A minibinder against a Hymenobacter lipocalin

The target is a lipocalin family protein from Hymenobacter sp. AT01-02, or possibly one domain of it. The site spans several beta strands and their loops, a surface rich in tyrosine, leucine and small polar residues.

Target sequence: MNRLYSFALLYISVGLLSCNKDGIKPNQLEGHWQFESGTYQLTTPNGSLQTADTLSGDLGIEKESIKFYSRPPYGPTYYEYKYKRDGKLVTLESQPSTTRTMEIKELTSNRLVAHFEYISGAFVNVYDTVYKR

The starting binder is helical and 81 residues long: EEEEEELEKQLRIFLALVLDGDFDEIEDEAIRLMKSLSLKSAQRALNRFVKRAKKSKSPEKQKRAVQPGQIYHKHVAAKEQ

Co-folded model of the target and the binder:
């Protein structure tokens, strides 16, 4: 008689403990990421300038592409690049003369800290950003 | 080609005014000019501007001066689409 109640309690407990928030795994990159804060640095042959007033928007990360949403009024709704992930390094498909990368500094179920780098000739653009979901 | 040189000259003038004036009113013209120029011409103007901004030694002017570079990067990204 007590064995039936024990099974029912076990099923209920397992169900409650197995429920992850939205089914998002800690190392899952895919999702919609809300921009929280960041910095931008521009480096040219003549020096570097930086600001905490970035023009960064949200990210829409899919299996094979990343959408970089623009903050109005600066351009279209988003720019989109195909990407490949190798651990913490995300390489974006770009023109042969340029390099676009995103290094994952922190990735949890609800937080992304990223180091974005765009290199074109002698110009280096760096964003260090924090996102939530 | 002669139109390109005139546009680059105008961009250099507007970028110089960013350090001394209201960037919001000049930004729209700088954006339009950067979109009209080749990548090389826009980078040349921006590189000269960075040198001028570094000489200012004013943290506030240097913070404001980085925004043309950020806008330029966004427009390059748009062209890559």
């Amino acid at each position: 008689m007590n064995r039936l109640y024990s099974f029912a309690l076990l099923y209920i407990s397992v169900g409650l403990l197995s429920c992850n928030k939205d089914g998002i795994k800690p190392n899952q990159l895919e999702g919609h990421w809300q921009f929280e804060s960041g910095t931008y640095q521009l480096t040219t042959p003549n020096g570097s300038l930086q600001t905490a007033d970035t023009l960064s928007g949200d990210l829409g990360i899919e299996k094979e592409s990343i959408k970089f949403y623009s903050r109005p009024p600066y351009g279209p709704t988003y720019y989109e690049y195909k990407y490949k992930r190798d651990g913490k390094l995300v390489t974006l498909e770009s023109q042969p003369s340029t390099t676009r990368t995103m290094e994952i500094k922190e990735l949890t179920s609800n937080r992304l800290v990223a180091h974005f780098e765009y290199i074109s000739g002698a110009f280096v653009n760096v964003y260090d950003t924090v996102y939530k979901r | 080609e002669e139109e390109e040189e005139e546009l680059e000259k105008q961009l250099r003038i507007f970028l110089a005014l960013v350090l001394d004036g209201d960037f919001d009113e000049i930004e729209d013209e700088a954006i339009r000019l950067m979109k009209s120029l080749s990548l090389k011409s826009a980078q040349r103007a921006l590189n000269r501007f960075v040198k001028r901004a570094k000489k200012s030694k004013s943290p506030e002017k240097q913070k404001r001066a980085v925004q043309p570079g950020q806008i330029y990067h966004k427009h390059v990204a748009a062209k890559e689409q």

All structures and binding outcomes here are computed, not measured. Each mutant makes one swap in the running best, initially this starting design, and is compared with it.

The first swap, binder Glu27 to Val in helix 2, is predicted to be neutral. The glutamate hydrogen bonds to target Tyr74 and rests against it, while valine finds no lasting partner. That interaction appears dispensable, and the starting design stays.

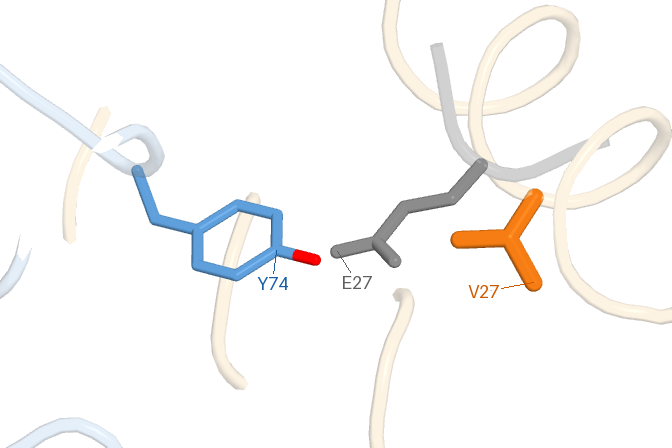
Glu27 to Val near target Tyr74, with the old side chain gray, the new one orange and target residues blue. Each close-up shows one of several predicted models, with close polar atoms joined by dashes; the discussion ignores those that don't recur across predictions.

At the same position, Glu27 to Met is computed to be favorable and becomes the running best. Methionine also has no steady hold on the target, so its own contacts do not explain the gain. Elsewhere, binder Gln43, Gln70 and Lys74 gain hydrogen bonds to the target backbone while some other contacts lapse, suggesting an indirect effect.

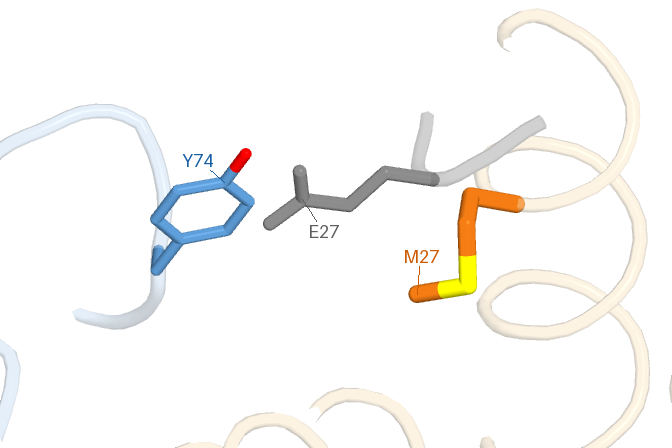
Glu27 to Met, with target Tyr74.

With Met27 carried forward, binder Ala78 to Leu in helix 4 leaves predicted affinity about the same. Alanine lies against target Pro76 and Tyr79, and leucine keeps only Tyr79. The extra hydrophobic bulk seems to buy nothing, and alanine stays.

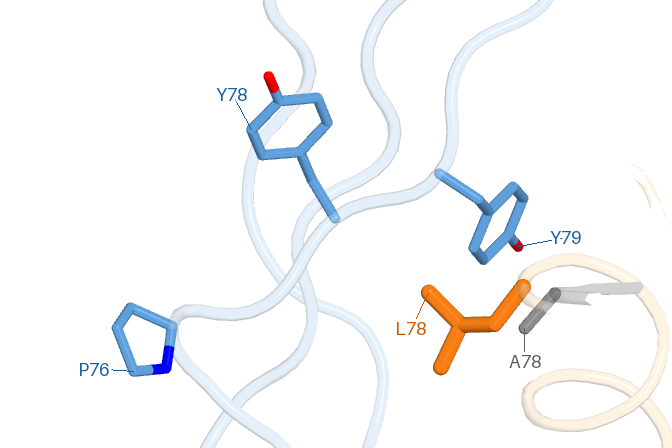
Ala78 to Leu beside target Pro76, Tyr78 and Tyr79.

Binder Gln70 to Ser, in helix 4, is predicted to be strongly deleterious. Glutamine packs against target Tyr40 and Leu55 and hydrogen bonds to the backbone of Asp53 and Thr54. With serine, the binder cannot be placed reliably, plausibly because so short a side chain cannot span this patch.

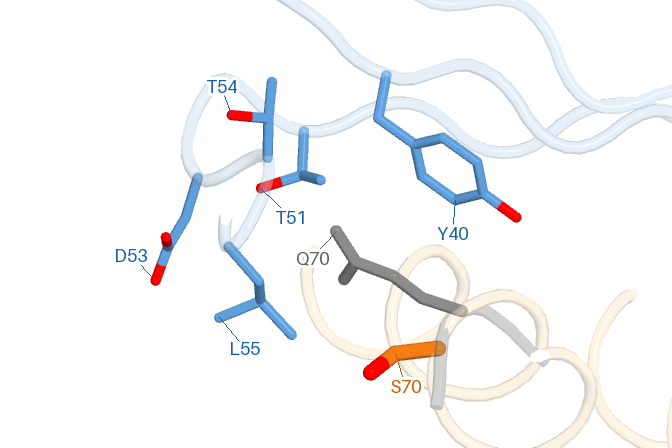
Gln70 to Ser, overlaid on the earlier pose, with target Tyr40, Asp53, Thr54 and Leu55.

In helix 3, binder Asn47 to Ser is computed to be neutral and is not kept. Serine preserves the hydrogen bonds to target Thr44 and Asn46 and the contact with Phe123, but gives up packing along Thr44, Pro45 and Asn46. A small polar group apparently suffices.

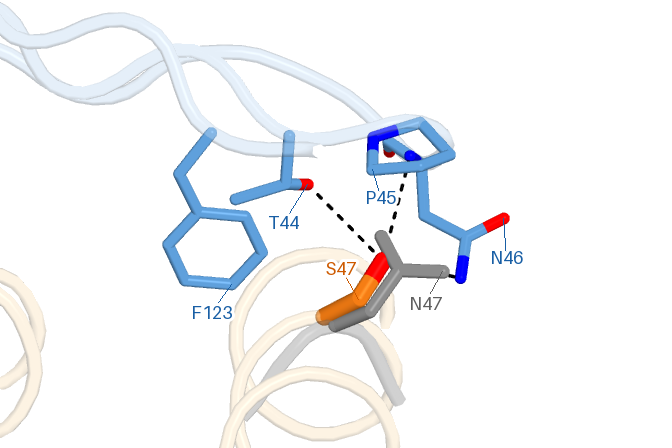
Asn47 to Ser among target Thr44, Pro45, Asn46 and Phe123.

For binder Gly69 to Ser in helix 4, predicted affinity is much lower. Glycine only grazes target Tyr40 and Leu42. Serine presses against Leu42, and neighboring binder Gln70 loses its hydrogen bonds to the target backbone. Even a small side chain may keep the helix from seating closely.

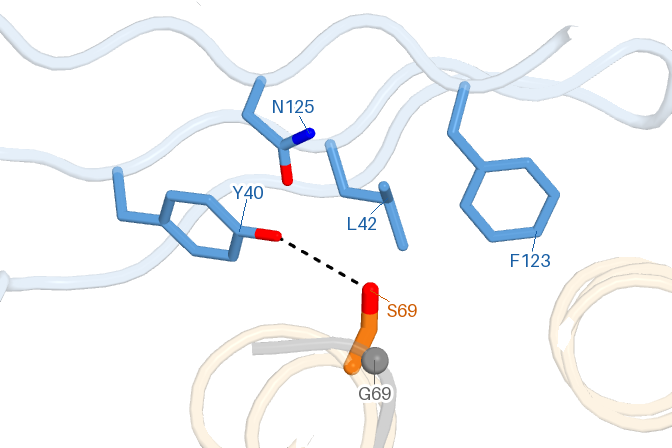
Gly69 to Ser, with target Tyr40, Leu42, Phe123 and Asn125.

Further along helix 4, binder Ala77 to Gly is computed to be unfavorable. Alanine's methyl rests on target Tyr79, whereas glycine merely brushes Tyr81 and Gln95. The cost probably reflects lost packing, and perhaps glycine's tendency to loosen a helix.

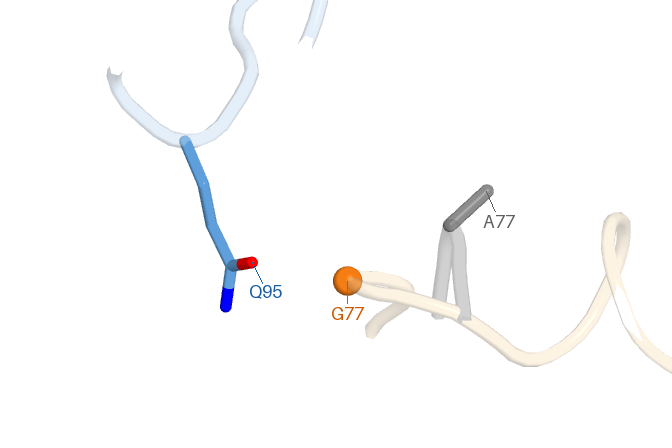
Ala77 to Gly near target Gln95, with the old binder overlaid on the new pose.

Swapping binder Lys54 to Tyr in helix 3 is predicted to be highly deleterious. Lysine donates a hydrogen bond to the backbone of target Ser48. Tyrosine instead lies against target Gly47, and binder Asn47 loses part of its hold on target Pro45 and Asn46. A flexible amine seems to suit this exposed backbone better than a ring.

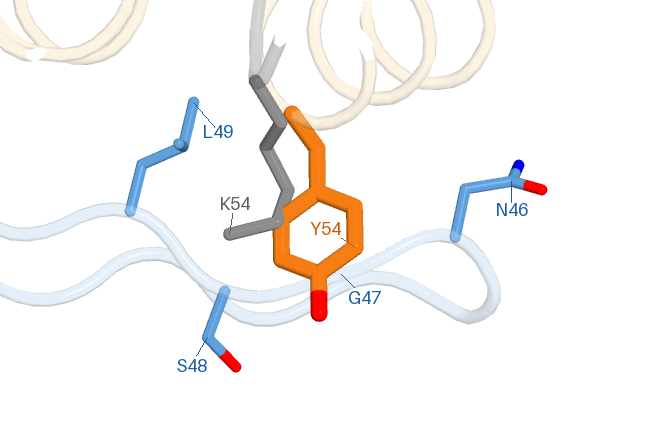
Lys54 to Tyr alongside target Asn46, Gly47, Ser48 and Leu49.

Binder Lys63 to Gln, in helix 4, lowers predicted affinity. Both residues scarcely reach target Thr51, so direct contacts offer no explanation. Binder Gln70 and Lys74 do lose hydrogen bonds to the target backbone, which may signal a shift of the helix.

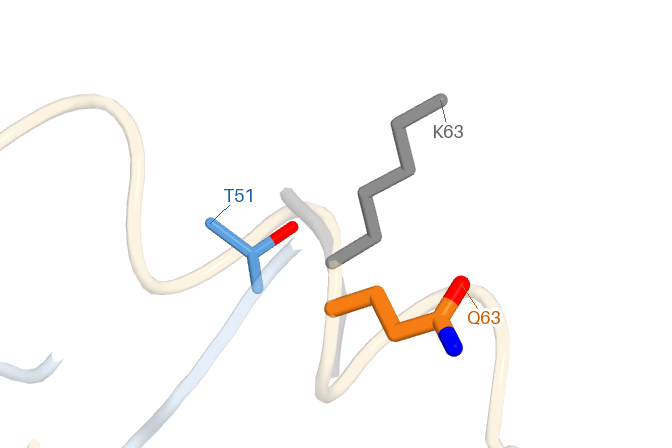
Lys63 to Gln near target Thr51.

Binder Gln43 to Trp in helix 3 is computed to be very unfavorable. Glutamine hydrogen bonds to the backbone of target Ser120 and Ala122 while leaning on Phe123. The mutant yields no trustworthy binding arrangement. The indole is probably too bulky here, and it cannot reproduce the amide's bonding pattern.

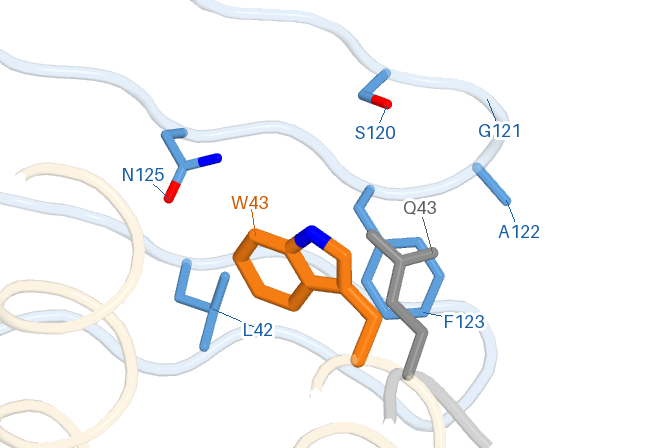
Gln43 to Trp, with target Ser120, Gly121, Ala122 and Phe123.

Back in helix 4, binder Gln70 to Met is predicted to be neutral, so glutamine remains. Methionine gives up the hydrogen bonds to the target backbone but packs across target Tyr40, Thr51, Thr54 and Leu55. Set beside the serine mutant, this suggests that length and packing matter more here than the amide itself.

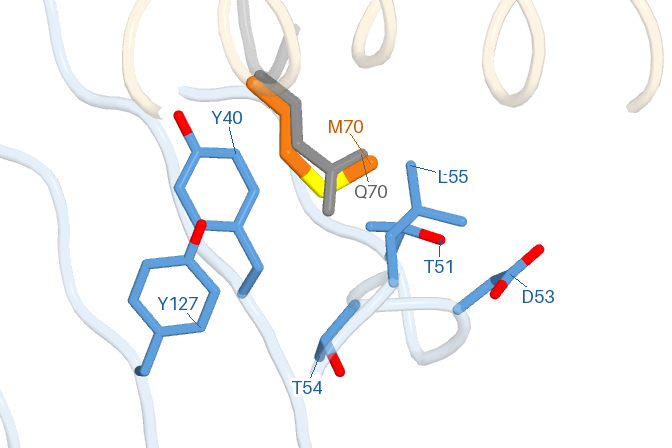
Gln70 to Met among target Tyr40, Thr51, Thr54 and Leu55.

With binder Arg48 to Tyr in helix 3, predicted affinity is far lower. Either side chain makes only glancing contact with target Asn46. Hydrogen bonds from binder Gln43 and Gln70 are lost or rearranged, but the contacts do not account for so large a drop.

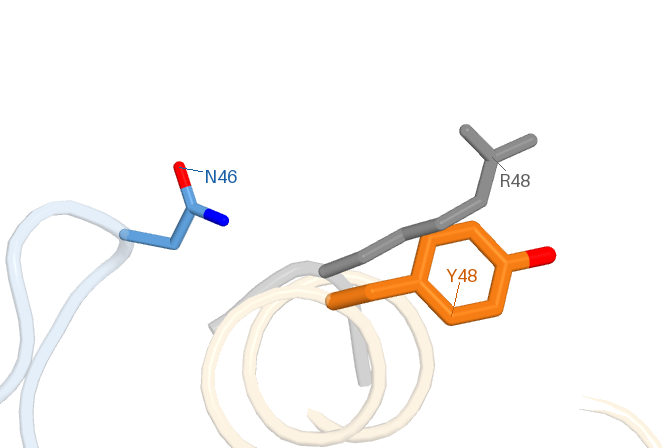
Arg48 to Tyr beside target Asn46.

Binder Gly69 to Trp is predicted to be severely deleterious. Where glycine lets helix 4 skim target Tyr40 and Leu42, tryptophan leaves the binder's placement uncertain. With both a small and a large replacement faring badly, the likely reading is that there is little room for any side chain.

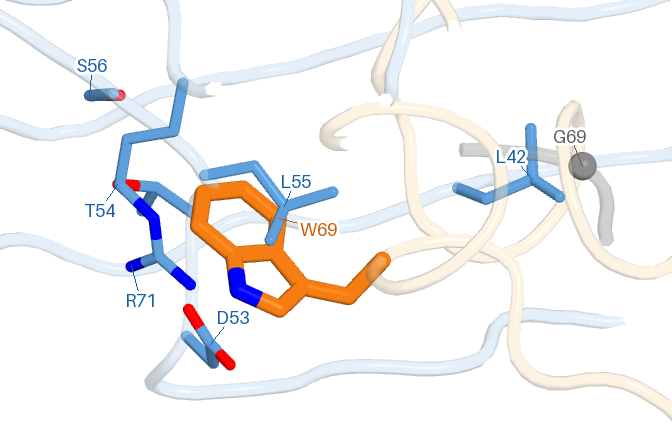
Gly69 to Trp, overlaid on the earlier pose, with target Leu42, Asp53, Thr54 and Leu55.

The mutant with binder Lys74 to Ser, also in helix 4, has much lower predicted affinity. Lysine lies against target Leu55 and Tyr79 and hydrogen bonds to the Leu55 backbone, while its own backbone bonds to Tyr79. Serine sustains none of this, presumably lacking both the long aliphatic stem and the reach of the amine.

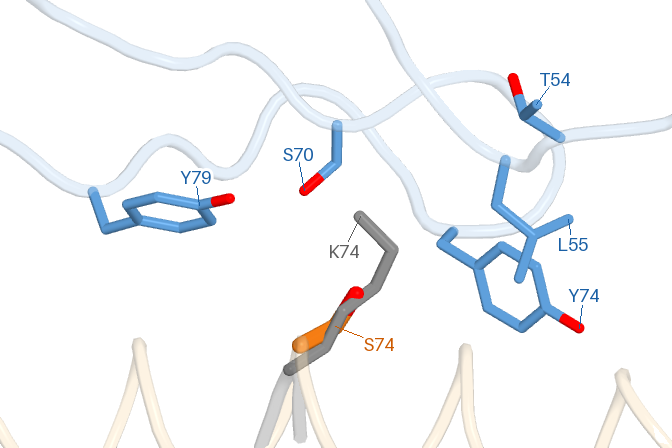
Lys74 to Ser, with target Thr54, Leu55, Tyr74 and Tyr79.

Binder Val66 to Gly in helix 4 is computed to be neutral and is not adopted. Valine sits on target Tyr40, Leu49 and Thr51, and glycine retains only faint contact with Tyr40 and Thr51. New hydrogen bonds, including one from the backbone of binder Gly69 to target Tyr40, may offset the lost packing.

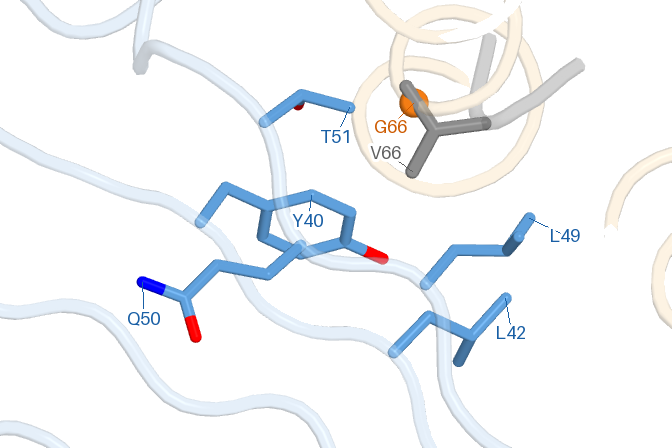
Val66 to Gly facing target Tyr40, Leu49, Gln50 and Thr51.

Near the end of that helix, binder Val76 to Ala is predicted to be deleterious. Valine is in marginal contact with target Ser120, and alanine just as loosely with Tyr118. Hydrogen bonds shift elsewhere, but the local contacts leave the loss unexplained.

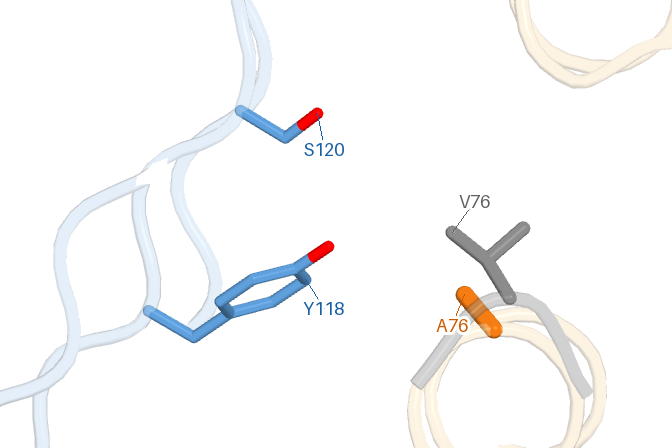
Val76 to Ala near target Tyr118 and Ser120.

Binder Val66 to Ala is predicted to be beneficial and joins Met27 in the running best. Alanine keeps the packing on target Tyr40, Leu49 and Thr51 and adds Gln50. Binder Ala65 now meets target Leu49, binder Asp24 bonds to target Tyr74, and binder Lys54 moves its hydrogen bond from the backbone of target Ser48 to that of Asn46. A methyl may let the helix settle closer than valine does while supplying packing that glycine lacks.

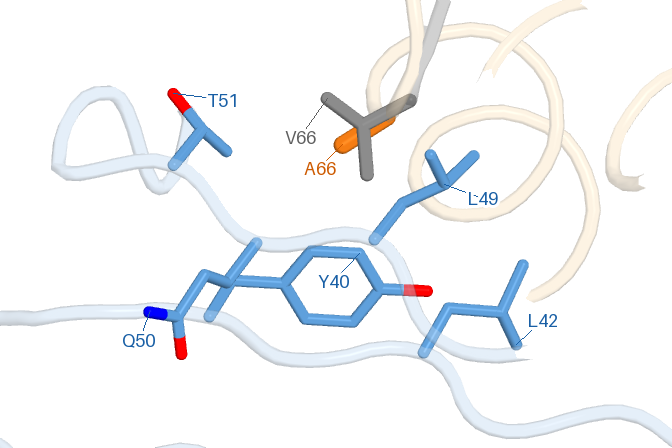
Val66 to Ala facing target Tyr40, Leu49, Gln50 and Thr51.

On that background, binder Gln67 to Thr in helix 4 is computed to be strongly unfavorable. Glutamine hydrogen bonds to the backbone of target Asp53 and rests on Leu55. With threonine, no dependable complex emerges. Its short, branched side chain probably cannot reach those partners and is less suited to a helix.

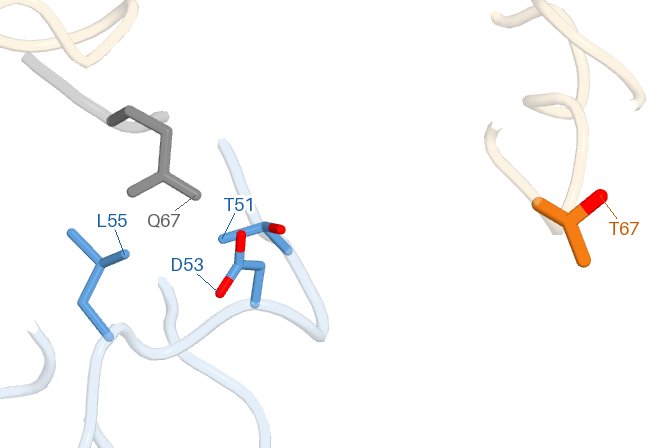
Gln67 to Thr, overlaid on the earlier pose, with target Thr51, Asp53 and Leu55.

The best design overall carries Glu27 to Met and Val66 to Ala. It is predicted to be far better than the start, and its interface is modelled with confidence.

Final sequence: EEEEEELEKQLRIFLALVLDGDFDEIMDEAIRLMKSLSLKSAQRALNRFVKRAKKSKSPEKQKRAAQPGQIYHKHVAAKEQ

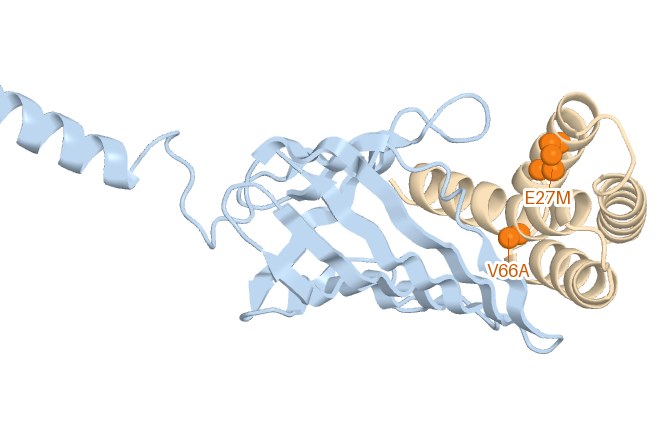
The final complex, with the target pale blue, the binder pale orange and the changed side chains, Met27 and Ala66, as orange spheres.

The predictions favor a binder whose helices 3 and 4 reach the target backbone with long, flexible side chains: Gln43 at target Ser120 and Ala122, Lys54 around target Asn46, and Gln67 at target Asp53. Binder Lys74 spans target Leu55 and Tyr79. Binder position 70 appears to need length against target Tyr40 and Leu55, from glutamine or methionine, while position 47 accepts asparagine or serine for its hydrogen bonds.

Where helix 4 lies against the target, the predictions favor small binder residues: glycine at 69 and alanine at 66 and 77. They also favor Met27, Arg48, Lys63 and Val76 over the alternatives tried, although these make little direct contact. They argue against aromatic rings at binder positions 43, 48 and 54, added bulk at 69, and shortening the side chains at 67, 70 or 74.